Designing a minibinder against a Sphingorhabdus soli thermonuclease family protein

The binder covered a surface formed by two helices of the target, a thermonuclease family protein from Sphingorhabdus soli, together with nearby loops and the end of its chain. Hydrophobic side chains and glycines made up the middle of this patch, with charged and polar groups at the rim. All structures and binding effects here were computed, not measured, and may be mistaken.

Target sequence: MLAASLVACAAVSPTTRDREPLSACSVTDGDTLRCQDERVRLLGIDAPEMPGHCRQDRTCVEGDPLESKLALEQAIAQKRLTIERVAKDRYGRTLALVFADKQDVSCILLAGGYAVYVERWDNGRRIHNDCPAAAQ

Starting binder, 77 residues: GRNAGLSVEEVVRLFERTRFPDPNFQYFARNFPVLRRKLRNLTRRFLRARGLSAHERFLERIVDELLPRIRREFQGQ

Here is the predicted structure of the unmutated complex.
Amino acid sequence: MLAASLVACAAVSPTTRDREPLSACSVTDGDTLRCQDERVRLLGIDAPEMPGHCRQDRTCVEGDPLESKLALEQAIAQKRLTIERVAKDRYGRTLALVFADKQDVSCILLAGGYAVYVERWDNGRRIHNDCPAAAQ
Amino acid sequence: GRNAGLSVEEVVRLFERTRFPDPNFQYFARNFPVLRRKLRNLTRRFLRARGLSAHERFLERIVDELLPRIRREFQGQ
Repeated sequence: MLAASLVACAAVSPTTRDREPLSACSVTDGDTLRCQDERVRLLGIDAPEMPGHCRQDRTCVEGDPLESKLALEQAIAQKRLTIERVAKDRYGRTLALVFADKQDVSCILLAGGYAVYVERWDNGRRIHNDCPAAAQ
Repeated sequence: GRNAGLSVEEVVRLFERTRFPDPNFQYFARNFPVLRRKLRNLTRRFLRARGLSAHERFLERIVDELLPRIRREFQGQ
């Protein structure tokens, strides 16, 4: 009597914070991805802009935008991505946290100096709570 | 701002105690080449977050000490 039980444990997941699968992403620059038809802007951080893309209505981050873009590409490469959507900005981009194998990619970018923390943009202090050492 | 009397060695030890245990710093240090200029900028922000300022020569001395320690600890060098 060693019947392999087909106990489908449909574990009732506790209500999670709206983390959903994310796929088909390409990196636009160090703080922006396009995933299928969705433009995703990483919450609470700012990265150097590509040439000609620094808007005059704000101070743009100094640094090499290609290095920041490549760092984000490396952070997500061959990883299972999930997203926590927070808001939409006035340009239609989704402001969000993105996780690569459950690691907040913004924390990696901040820790490596590929982006800077912008407290005013950190809705709910989500980045601060995820990576308090890097959000300095 | 001021350095508040901290020596290069004291700053290096403070950085080690606060940043080396950080999983996000560890991931960065293990998976990305650690460039001198990136470490300099990280160190400058680290000091400013603690109310310290650094002349460029002081900062370069800190980086000279940190870079080989990071490579040894996280990159097997």

The binder met this surface mainly through its second and third helices and the loop between them. Below, target residues are always labelled as such, and all others belong to the binder. Each variant was built on the running best, initially the starting design, and compared with it.

1. K38H changed a third-helix lysine that formed a salt bridge with target E67 and lay against target Y114. Predicted binding was much weaker, and no reliable pose emerged. Histidine is shorter and mostly uncharged, so it was unlikely to keep the salt bridge, but whether that caused the drop remained unclear.

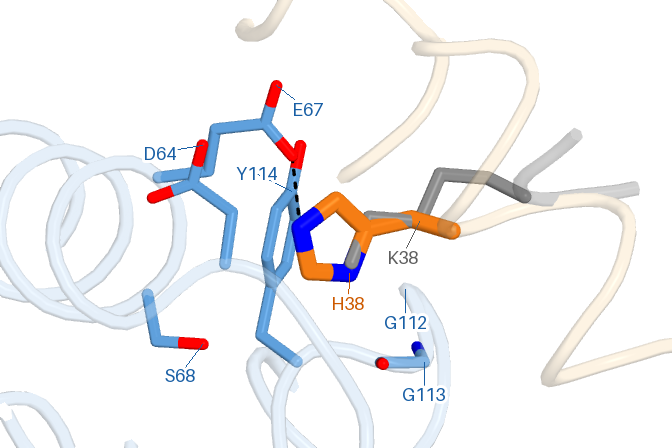
K38H near target E67 and Y114, with the old side chain gray, the new one orange and target residues blue. The close-ups each come from a single predicted structure, whose polar contacts are dashed; a bond that most other predictions lack is treated as absent in the text.

2. R19L, A49G and R50M came together. R19, in the first helix, grazed target A111 and A133; in the third helix, A49 rested on target Q136 and R50 brushed it. The variant had weaker predicted binding and an uncertain placement. Glycine may have loosened the helix, though no change could be singled out.

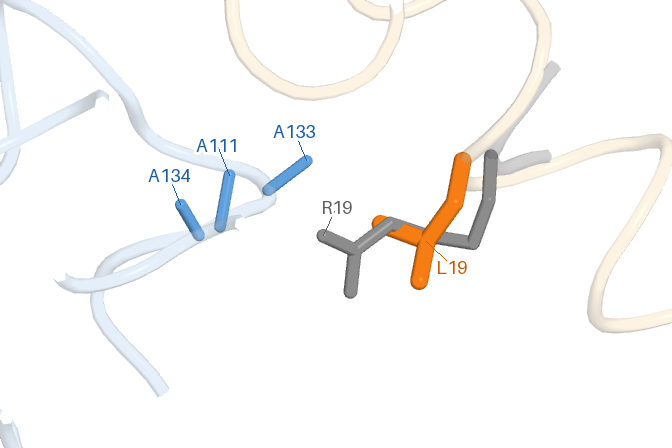
R19L beside target A111, A133 and A134.

3. Y27W was combined with K38A and R45Y. Y27, in the second helix, hydrogen-bonded to target K79 and packed against target Q103 and I108, K38 paired with target E67, and R45 skimmed target G113, A115 and V116. Predicted binding fell sharply, leaving no trustworthy pose. Tryptophan lacks tyrosine's hydroxyl and needs more room, but either other change could have been responsible.

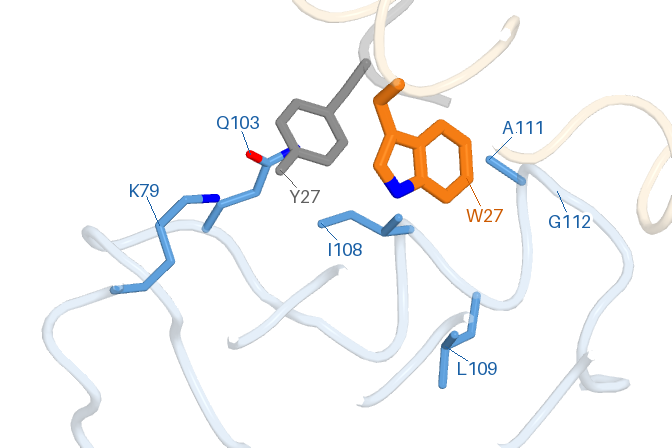
Y27W, laid onto the earlier design's pose, near target K79, Q103 and I108.

4. N24Y replaced a second-helix asparagine that packed against target C107. Predicted binding was stronger, and this variant became the running best. The tyrosine kept that contact, spread across target Q103, D104 and I108, and hydrogen-bonded to the backbone of target D104. The ring probably covered surface that asparagine could not reach while still offering a polar group.

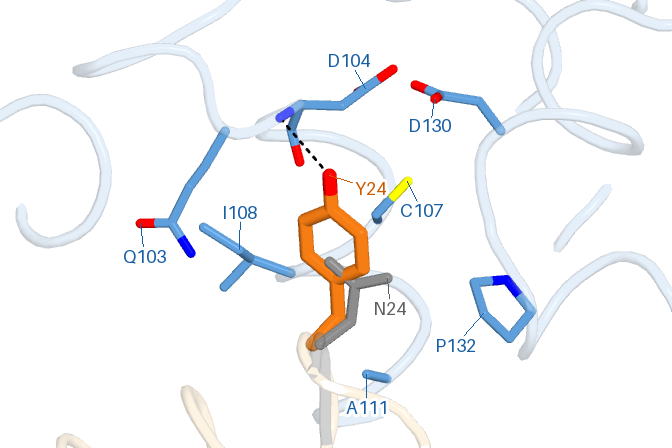
N24Y among target Q103, D104, C107 and I108.

5. T18I, N41A and I70V altered the first, third and fourth helices, at positions without lasting target contact. Much weaker binding was predicted, with no dependable pose. The contacts offered no explanation.

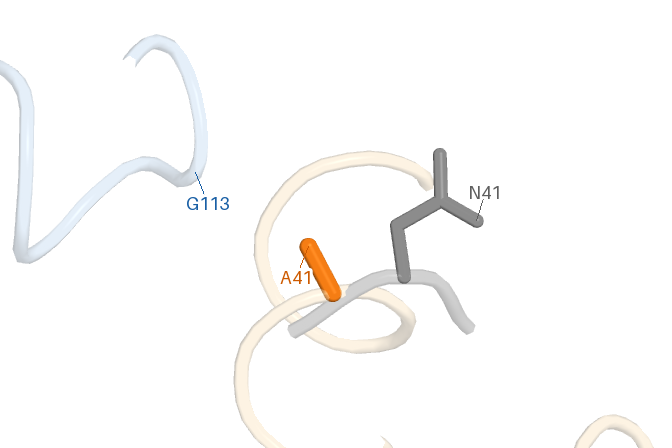
N41A, laid onto the earlier design's pose, near target G113.

6. K38N was joined by N41E and E60D. Of the old residues, only K38 engaged the target, at target E67 and Y114. Predicted binding was far weaker, and the binder could not be placed reliably. All three changes considered, the variant carried more negative charge, which may have suited the acidic rim poorly.

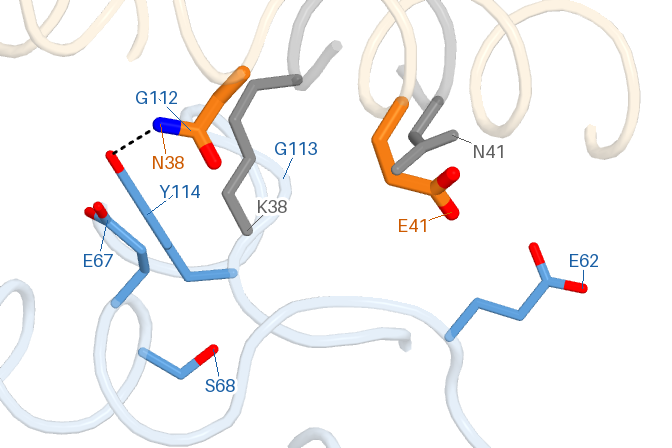
K38N and N41E near target E62, E67 and Y114.

7. F25I changed a second-helix phenylalanine that only grazed target A111. The result was much weaker predicted binding and no convincing pose. So light a contact hardly accounted for this; the ring may instead have supported the binder's own fold.

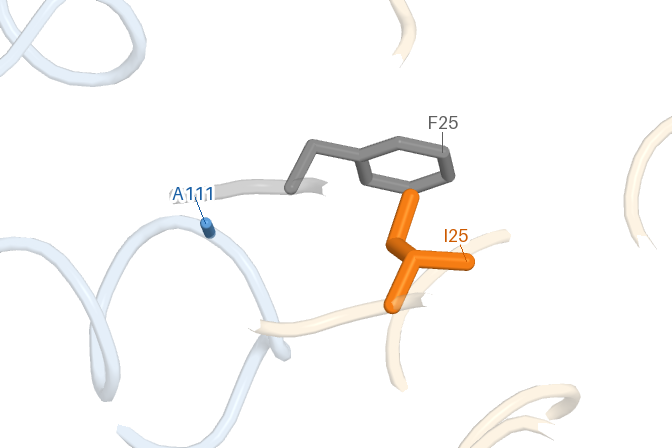
F25I, laid onto the earlier design's pose, beside target A111.

8. F20R exchanged a first-helix phenylalanine that made no persistent contact with the target. Predicted binding dropped steeply, and the pose became uncertain. If the ring packed within the binder, a charged arginine would have been a poor substitute.

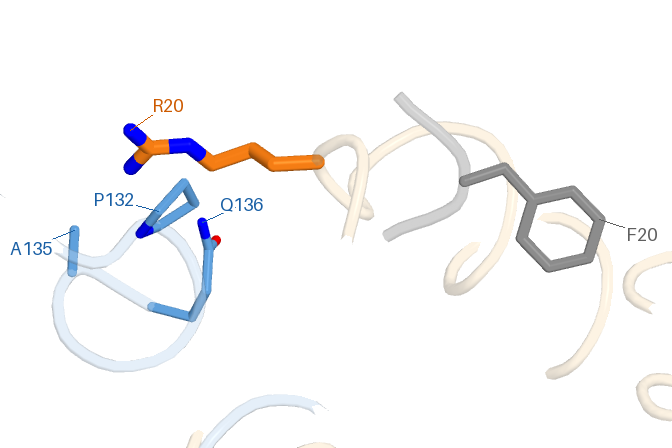
F20R, laid onto the earlier design's pose, near target P132, A135 and Q136.

9. T18I was tested alone, again replacing a threonine with no regular target contact. Predicted binding was much weaker, with no reliable pose. This change could therefore have sufficed for the loss in variant 5, although the contacts did not show why.

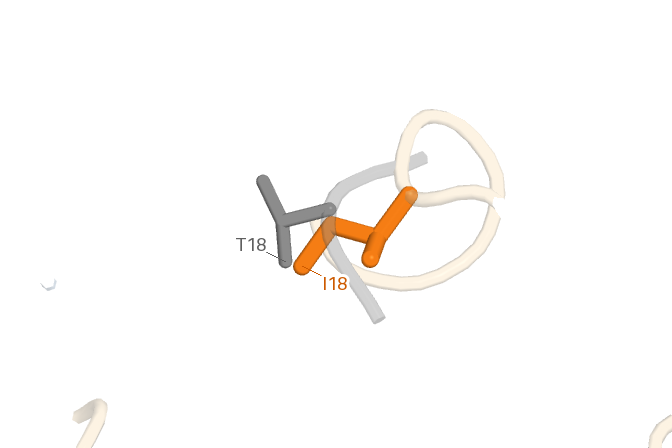
T18I, laid onto the earlier design's pose, with no target residue close enough to draw.

10. L42Q replaced a third-helix leucine lying on target G112 and G113. The prediction was for far weaker binding, without a settled pose. Glycines leave the backbone open to close packing, and a polar amide probably covered it less well than leucine.

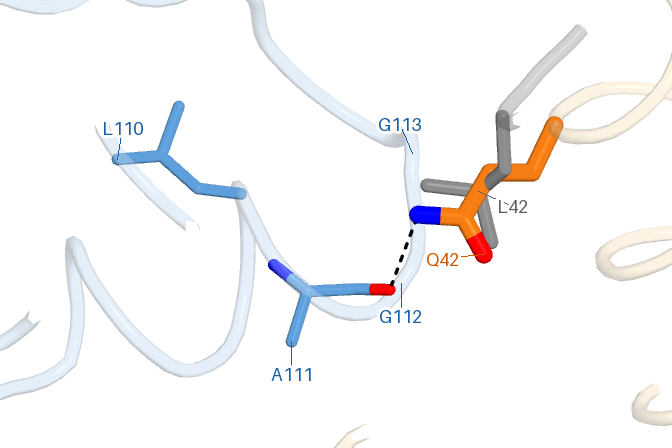
L42Q beside target A111, G112 and G113.

11. R19K swapped one positive residue for another where the arginine brushed target A133 and Q136. Predicted binding weakened greatly, and no credible pose remained. Keeping the charge was not enough, and those faint contacts left the loss unexplained.

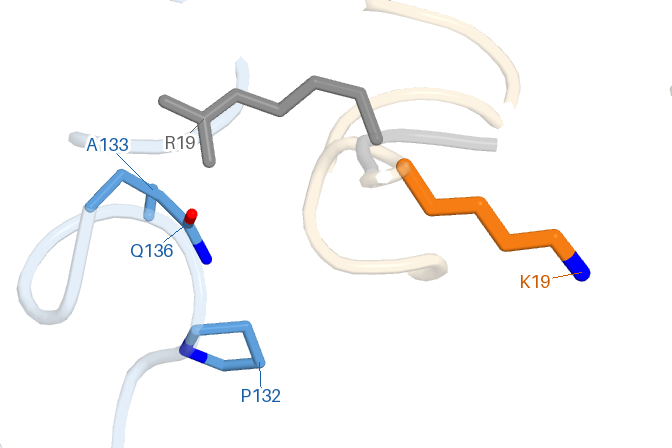
R19K, laid onto the earlier design's pose, near target P132, A133 and Q136.

12. L42Y put an aromatic ring in place of the leucine on target G112 and G113. Predicted binding was much weaker, and the placement was unreliable. Alongside L42Q, this suggested that both size and hydrophobicity mattered against the glycine loop.

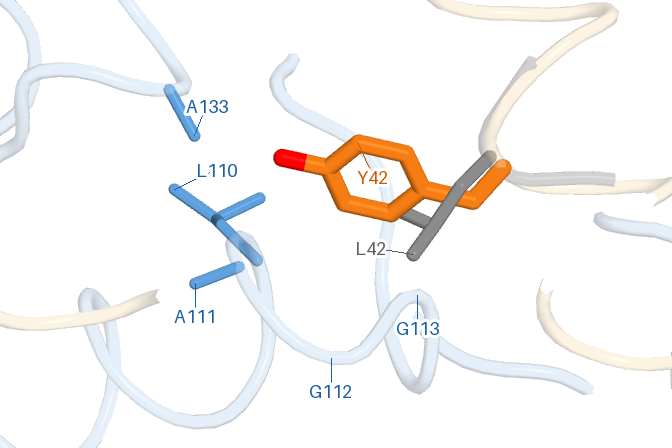
L42Y, laid onto the earlier design's pose, near target A111, G112 and G113.

13. R19Y, L35T and K38P were made together. R19 grazed target A133 and Q136, the loop residue L35 brushed target E67, and K38 lay on target E67 and Y114, forming a salt bridge with the former. Predicted binding was much stronger, making this the running best. Y19 packed against target A133, T35 lightly touched target Y114, and P38 rested on that same ring. F32 left target A71, while R37 added a salt bridge with target D64 and packed against target D64 and E67. The lysine's salt bridge was thus dispensable here. Proline, often tolerated near the start of a helix, may have helped position R37, but no change could be credited alone.

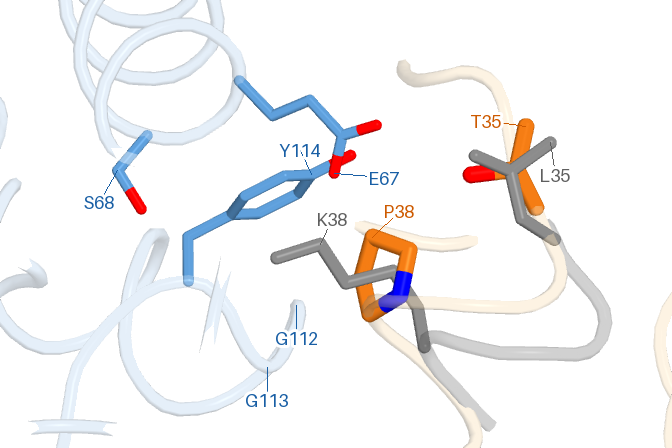
K38P and L35T near target E67 and Y114.

14. F28Q accompanied A49G and R50N. F28, in the second helix, packed against target G112 and Y114, A49 lay on target Q136, and R50 hydrogen-bonded to it. This time predicted binding was weaker. Q28 hydrogen-bonded to the backbone of target I108 and packed against target I108, A111 and G112, but no longer Y114. G49 and N50 only brushed target Q136, and F32 lost target A75 and I108. The new hydrogen bond apparently did not offset these losses.

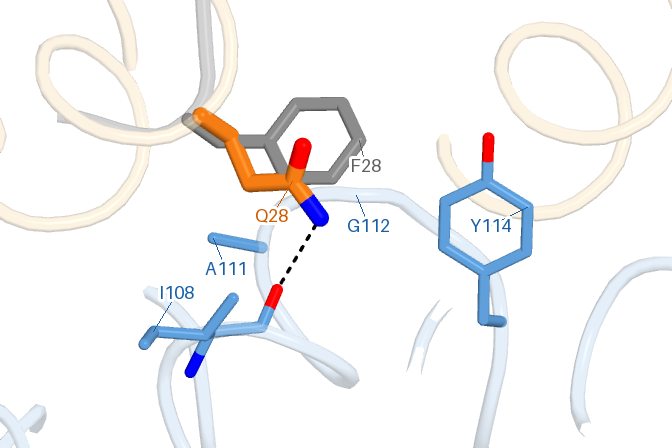
F28Q among target I108, A111, G112 and Y114.

15. F25T, F32D and L42I changed residues that respectively grazed target A111, packed from the loop against target Q74, A75 and I108, and covered target G113. Predicted binding was far weaker. T25 and I42 kept their predecessors' contacts, but D32 only skimmed target Q74, and R37 stopped packing on target D64. A short carboxylate on a largely hydrophobic patch was a plausible cause, though changes at 25 and 42 had also been costly alone.

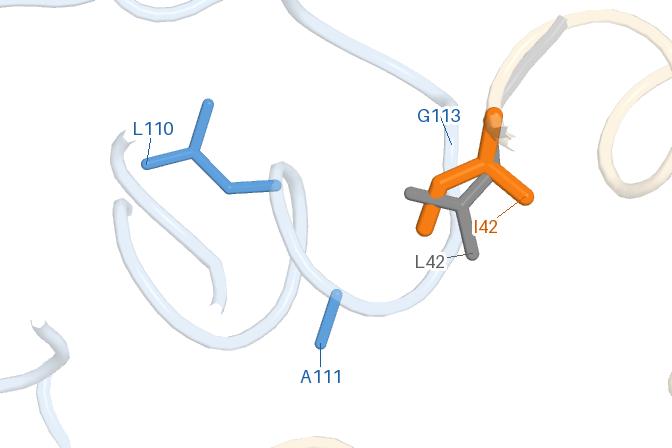
L42I beside target L110, A111 and G113.

16. Y19F came with P33V and P38N. Y19 packed against target A133, the loop residue P33 brushed target Q74, and P38 lay on target Y114. Much weaker binding was predicted. F19 only grazed target A133 and A134, V33 brushed target Y114, and N38 packed on and hydrogen-bonded to target Y114. Y27 gained a hydrogen bond to target K79, R45 gained one to the backbone of target G113, and F32 regained target A71. These additions did not explain the decline; removing both prolines may have made the region too flexible.

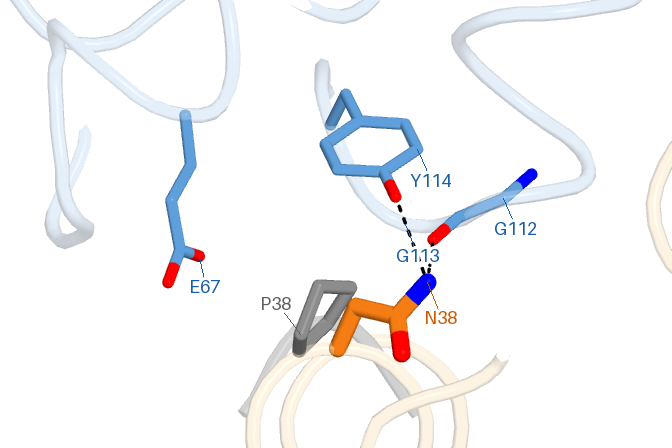
P38N near target E67 and Y114.

17. T18N, Y19L and R48M replaced residues that respectively brushed target A133, packed against it, and grazed target E62. Predicted binding was essentially unchanged, so the running best stayed. N18 and M48 made no lasting contact, and L19 lightly touched target A133 and Q136. Meanwhile Y24 gained a hydrogen bond to target Q103, and L42 packed against target A111. Small gains and losses may have cancelled.

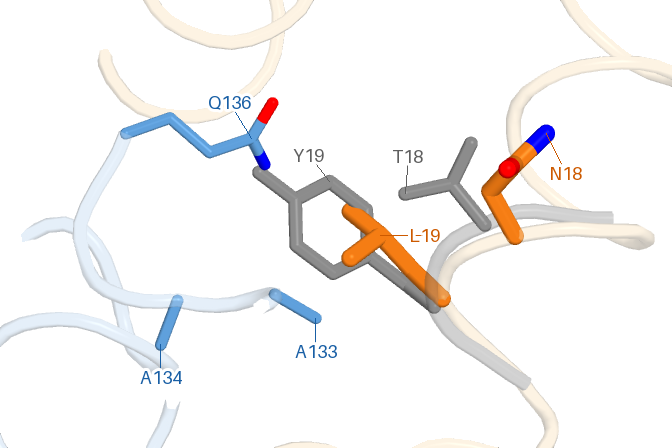
Y19L and T18N near target A133, A134 and Q136.

The best design overall was variant 13, carrying R19Y, N24Y, L35T and K38P. Its predicted binding was much stronger than that of the start, and its interface was modelled with confidence.

Final binder: GRNAGLSVEEVVRLFERTYFPDPYFQYFARNFPVTRRPLRNLTRRFLRARGLSAHERFLERIVDELLPRIRREFQGQ

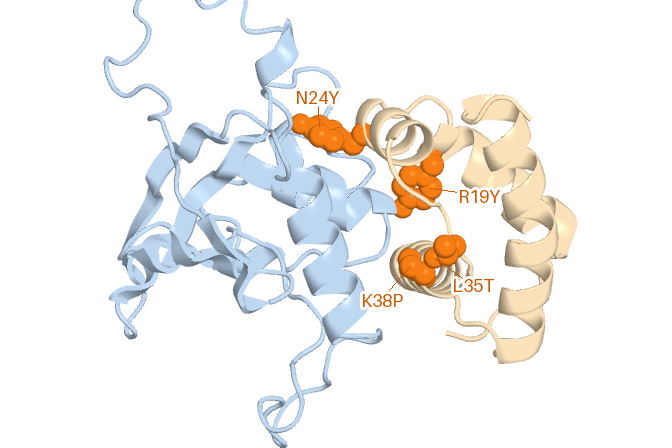
The final complex, with the target pale blue, the binder pale orange and side chains that differ from the start as orange spheres.

For this target, the predictions favored an aromatic center: Y24 across target Q103, D104, C107, I108 and C131, with a hydrogen bond to the target D104 backbone; Y27 on target Q103 and I108; F28 on target G112 and Y114; and F32 on target Q74, A75 and I108. Tyrosine at 24 was the only gain traced to a single change. The target's glycine loop preferred leucine at 42, while its acidic D64 and E67 were met by positive R37, with P38 alongside on target Y114. Near the target's tail, Y19 and D22 covered target A133, R45 reached target V116 and the backbone of target A134, and A49 and R50 held target Q136. The ring at 19 appeared replaceable in at least one combination.

The predictions argued against glutamine or tyrosine at 42 and, less certainly, against polar replacements for F28 and F32 or removing P33 and P38 together. They also favored keeping F20 and F25 and avoiding isoleucine at 18, even though those positions had little or no contact with the target.